Tuning a minibinder against a bacterial ester cyclase

The surface this binder covers on a bacterial ester cyclase is a patchwork of helix, strand and loop, with nonpolar side chains lying beside polar and charged ones. The binder is a 92-residue miniprotein that meets it mainly through its first two helices.

The target sequence is: MQDEYLDDTPGARKDLFRRLIELYALGDVDALRPLVAADYVGHTAAGDRDWAEFRQSILNFHQIFEYAPDSFIVEDQFVEGDKVATRMTAHVRSRETGEAMTMIGINLAVIRGGQIREEWNTWEMVGSPAKDGEGAADNASLSVRGASTSG

The starting binder is: SKKKKKVKKLLKKLLKLLEQNEGNGEIAQEIFEFFEPMIKFILKSDDDDDDDDEEDDKEIKEFLKKLKEIFESDKGDVEEAIEKIREMIKKL

In silico complex, binder last:
Amino acid sequence: MQDEYLDDTPGARKDLFRRLIELYALGDVDALRPLVAADYVGHTAAGDRDWAEFRQSILNFHQIFEYAPDSFIVEDQFVEGDKVATRMTAHVRSRETGEAMTMIGINLAVIRGGQIREEWNTWEMVGSPAKDGEGAADNASLSVRGASTSG
Amino acid sequence: SKKKKKVKKLLKKLLKLLEQNEGNGEIAQEIFEFFEPMIKFILKSDDDDDDDDEEDDKEIKEFLKKLKEIFESDKGDVEEAIEKIREMIKKL
């Protein structure tokens, strides 16, 4: 049995983070729980988050945005030690207005023993799909606060 | 206007989420920080039926600034933000 709990290779760490964002897009907080360490800390501009707060944040954002299984696109990913850096794009739709929205994110996660133990992330909302990139250049910044997984 | 209706829908959703999370200022601030750019995106959308909505856009932008100050201040709390959002919804 090749179990990622016994395999802390760079590949296994990358795979764990990809699984977490897949589960985030599904809103499956029960499936996420065993992949998040008991002492998890997520760092955000609004403050530090434990699992209970991260879980609630996921539920809140699923009330705001409609996600698809492929909402998160990993653009780049690399590993140094137990840290996984992921550059990603999120494509979602506002449930209230129907507006399609794109966000660009960078995440740094500490992954050990098949779990995310600590993370930092920042997200920036890209303007509407602009005809000449004018709207895209006027992006709203989501700050350096983290909103997401693992630690 | 279409713009005002969209902003009103977003503010009503924001209000509901803040009320559900009233006991946690950090979660409330996180929610606001995603709604702020969504509203600003709507305001930048050019609704061609009337440019005379500049005063409404200015009022909404000033409102967002006030909300941001509430969430960033030492004495700011979710109850004050909720009251301000309710007032803005009534104006729209």

All structures and binding effects here are predicted by computer, not measured at the bench. Each round makes one substitution in the best design so far and is judged against that design.

What happens when L10T puts a threonine in the binder's first helix? Predicted affinity decreases sharply. The leucine rests against target T97, whereas the smaller, more polar threonine has no lasting partner, and the binder adopts a different pose. Threonine also suits helices less well, so the leucine may support both the contact and the helix presenting it. L10 stays.

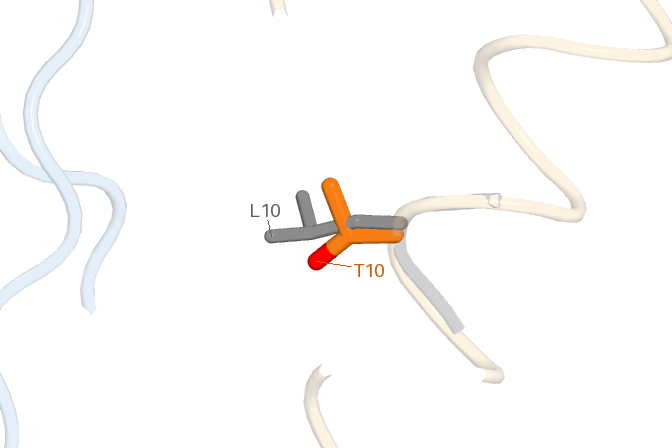
L10T with the old binder laid onto the new pose, the old side chain gray and the new one orange; target residues, blue in close-ups, are too distant to appear here. Throughout, dashed lines are the polar contacts of just the one model drawn; the text goes by what most predictions agree on, which may be fewer bonds.

How does P37I, in the second helix, fare? It is predicted to be neutral. Isoleucine keeps the proline's contact with target M125 and trades A140 for L142. Elsewhere, binder K13 gains a salt bridge to target E96 while binder N24 loses its hydrogen bond to target E53, changes that may cancel. The proline is retained.

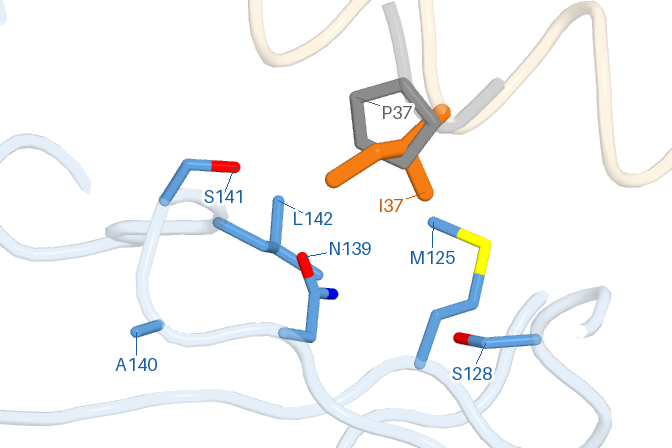
P37I with target M125, S128 and N139 through L142.

Does removing a charge farther along that helix, with K44N, matter? Predicted affinity hardly moves. Neither side chain holds a steady contact with the target in this comparison, and a new contact between binder F41 and target M101 brings no evident benefit. K44 remains.

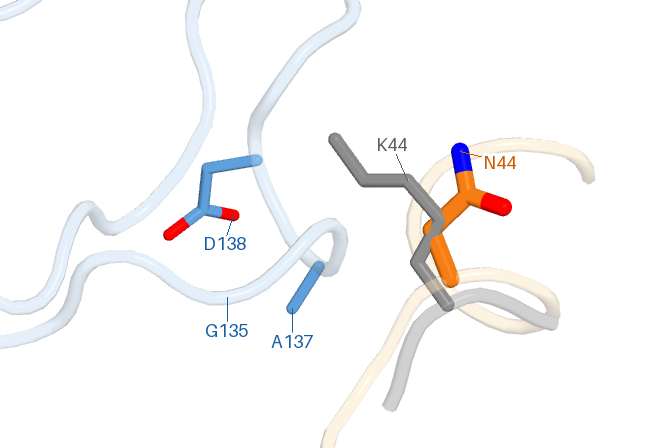
K44N near target G135, A137 and D138.

What about E26F, at the start of the second helix? This substitution is predicted to stabilize the complex. The glutamate lies against target A46 and G47, with its negative charge close to that of target E53. Phenylalanine keeps both loop contacts and also lies along D48, R49 and E53, so it probably relieves repulsion while covering more surface. E26F is carried forward.

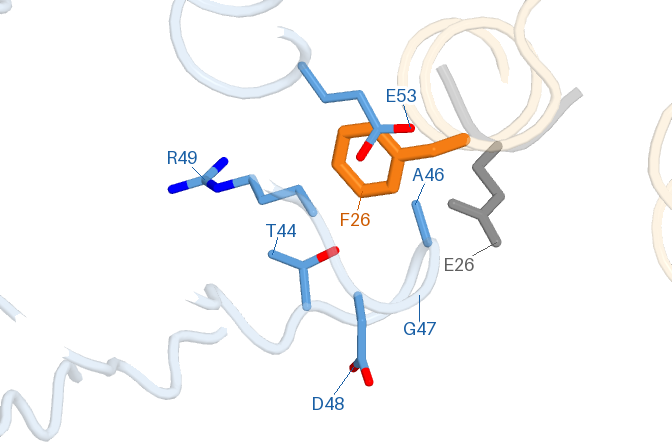
E26F among target T44, A46, G47, D48, R49 and E53.

What does a phenylalanine do later in the same helix, as K40F? It underperforms in silico and is dropped. Neither the lysine nor the ring engages the target consistently, so the contacts leave the loss unexplained.

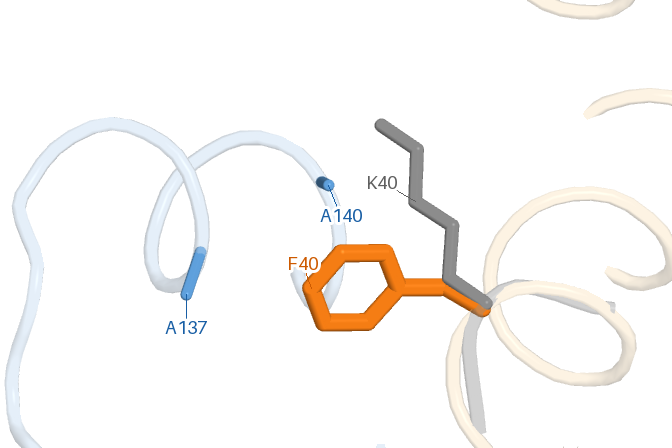
K40F with target A137 and A140, the old binder laid onto the new pose.

What follows when E30R reverses a charge in the second helix? The change is predicted to be strongly deleterious. The glutamate forms a salt bridge with target R49, hydrogen bonds to S57 and rests on F61. With arginine, the binder cannot be placed reliably. Repulsion from target R49 is a plausible cause, though so uncertain a structure cannot confirm it. E30 stays.

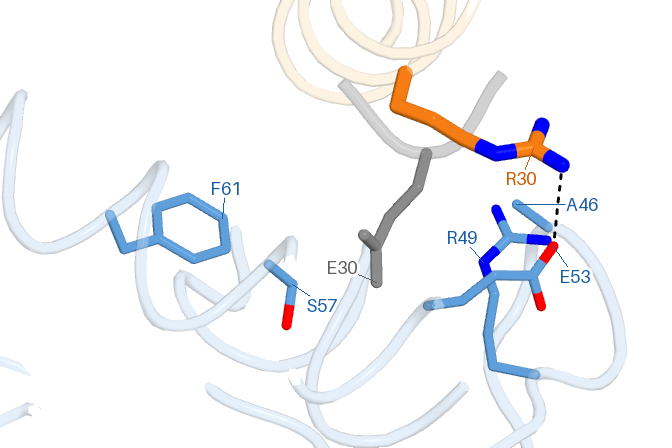
E30R with target A46, R49, E53, S57 and F61.

How does the second helix respond to trimming a side chain with M38A? Predicted affinity falls steeply. Methionine reaches into a nonpolar cluster formed by target I64, F65, M101 and M125, while alanine only grazes the methionines. The short side chain probably leaves that patch unfilled, and M38 is kept.

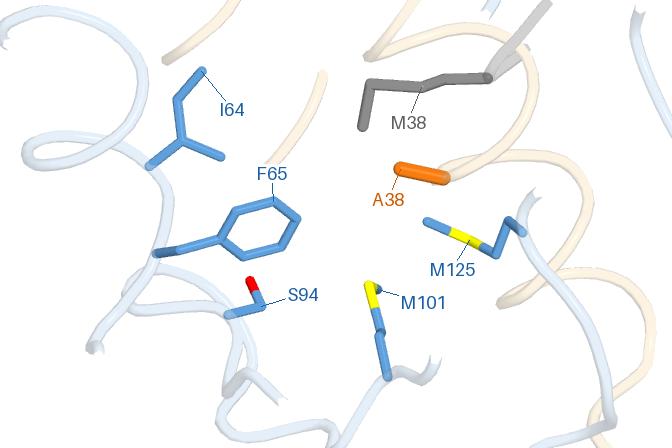
M38A facing target I64, F65, S94, M101 and M125.

What if E30Q keeps the glutamate's shape but removes its charge? It is predicted to destabilize the complex, though less severely than arginine. Glutamine still touches target F61 but loses both the salt bridge to R49 and the hydrogen bond to S57. Shape alone appears insufficient, and the substitution is discarded.

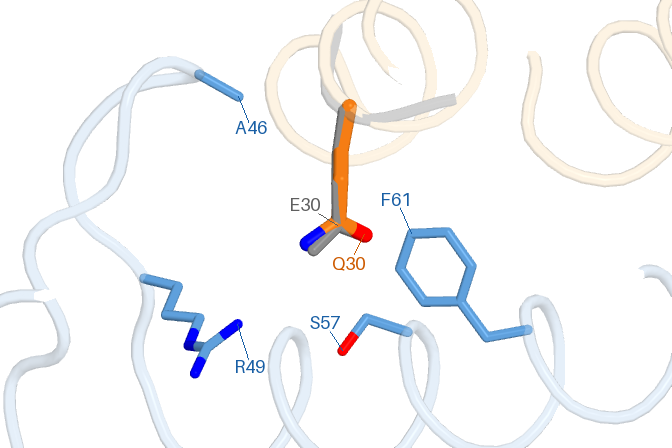
E30Q beside target A46, R49, S57 and F61.

How does F34I, in the middle of the second helix, compare? It outperforms the best design so far in silico. The phenylalanine contacts target F61, M103 and W123, whereas isoleucine sits against F61 and F65. The compact, branched side chain may fit those aromatic rings better, although the contacts alone do not settle why. F34I joins E26F.

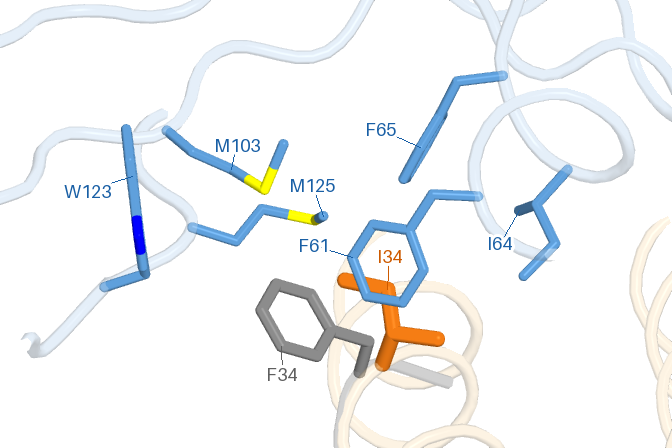
F34I among target F61, I64, F65, M103, W123 and M125.

On this new background, what does P37L do? Predicted affinity is essentially unchanged. Leucine preserves the contact with target M125 and adds one with R145. Replacing a proline often helps a helix, but neither leucine nor isoleucine shows an advantage here, so P37 remains.

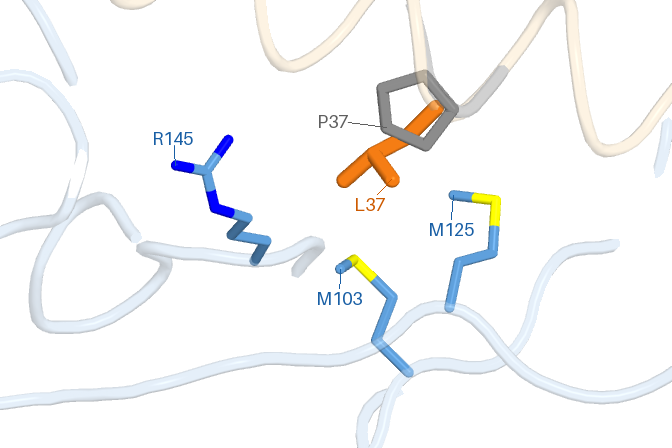
P37L with target M103, M125 and R145.

Back in the first helix, what is the effect of K13Q? The two designs perform alike in silico. Lysine leans on target Q63 and E96, while glutamine hydrogen bonds to the Q63 backbone and touches I64 and E96. Binder I27 meanwhile loses contact with target S57, perhaps offsetting the new bond. The substitution is not adopted.

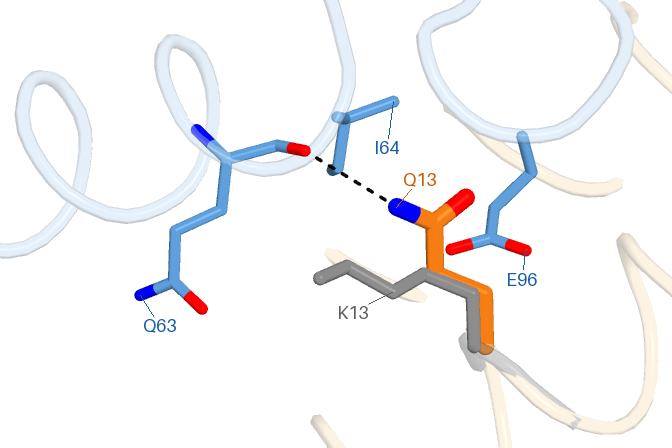
K13Q beside target Q63, I64 and E96.

What comes of bringing an aromatic ring to position 30 with E30Y? The design underperforms by a wide margin in silico. Tyrosine touches target A46, S57 and F61 and even hydrogen bonds to R49, but the salt bridge and the hydrogen bond to S57 are gone. Binder N24 also lets go of target E53, and binder I27 of target S57. Every replacement tried here removes the negative charge, which suggests that it matters. E30 again stays.

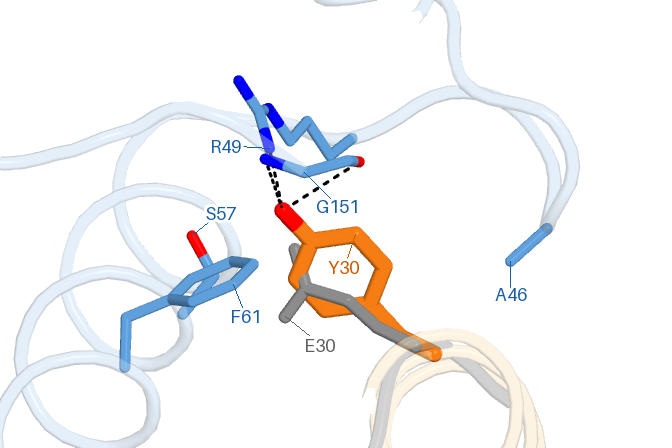
E30Y with target A46, R49, S57, F61 and G151.

What does shortening a first-helix lysine with K13A change? It is predicted to be neutral. Alanine still meets target E96 but no longer Q63, and binder E33 slips away from target A45. Taken with K13Q, this implies that neither length nor charge is essential at position 13. With no gain, the lysine is left in place.

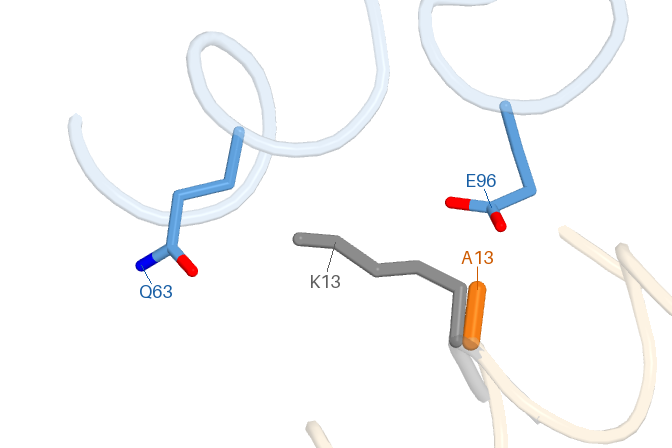
K13A next to target Q63 and E96.

Does a shorter acid in the second helix, E33D, make a difference? Predicted affinity stays about level. Glutamate lies against target A45 and A46, which aspartate only brushes, and binder E30 loses its own contact with A46. These particular contacts seem to contribute little, and the round leaves the design unchanged.

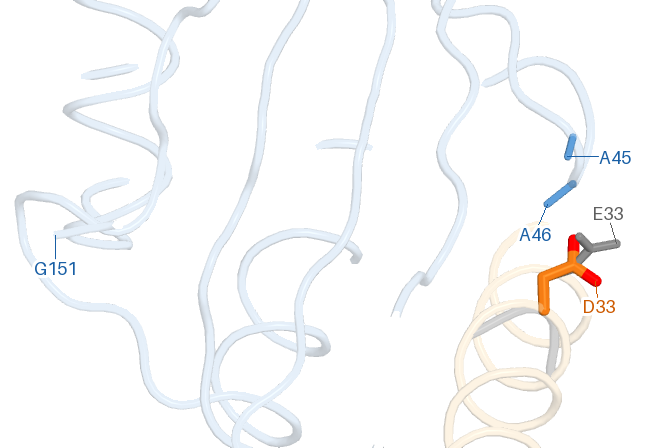
E33D near target A45, A46 and G151.

And a nonpolar residue at the same site, E33I? It too is neutral in silico. Isoleucine covers target A45 and A46 just as glutamate does, suggesting that this position is fairly indifferent to charge. E33 is retained.

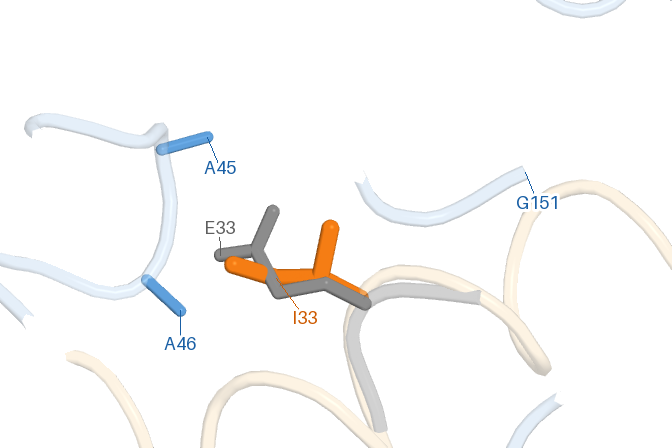
E33I near target A45, A46 and G151.

What about D46N, in the acidic loop after the second helix? No appreciable change in affinity is predicted. Aspartate only skims target K131, while asparagine settles against it. There is no steady salt bridge to lose, which may be why the charge is dispensable. The substitution is not carried forward.

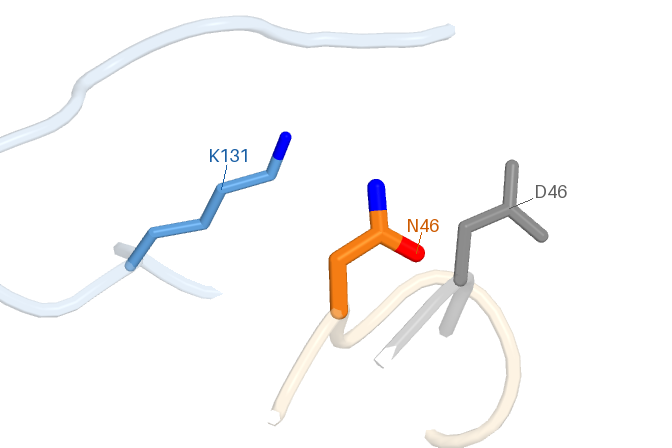
D46N beside target K131.

The best design overall carries E26F and F34I. It far outperforms the starting binder in silico, and its interface is predicted with confidence.

Its sequence is: SKKKKKVKKLLKKLLKLLEQNEGNGFIAQEIFEIFEPMIKFILKSDDDDDDDDEEDDKEIKEFLKKLKEIFESDKGDVEEAIEKIREMIKKL

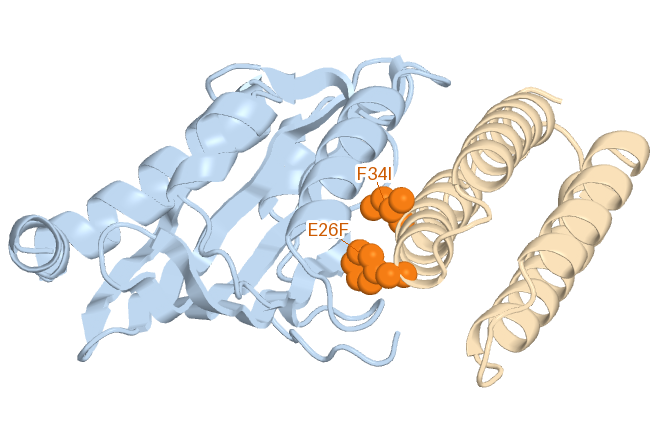
The final complex, with the target pale blue, the binder pale orange and the E26F and F34I side chains as orange spheres.

So what does this target want from a binder? The predictions favor a second helix with a charged anchor set between nonpolar contacts. Binder position 30 does best as glutamate, paired with target R49 and S57. Position 26 prefers phenylalanine to an acid, lying along the target's A46 to R49 loop and E53. Position 34 favors isoleucine over phenylalanine against target F61 and F65, and position 38 calls for a long nonpolar side chain such as methionine to reach target I64, F65 and M101. In the first helix, leucine at position 10, against target T97, appears to help hold the pose.

Binder positions 13, 33, 37, 44 and 46 tolerate the substitutions tried without rewarding them, even when new contacts appear. The predictions argue against removing or reversing the charge at 30, placing an acid at 26 beside target E53, shrinking the nonpolar side chains at 10 and 38, and putting phenylalanine at 40, where it finds no steady partner.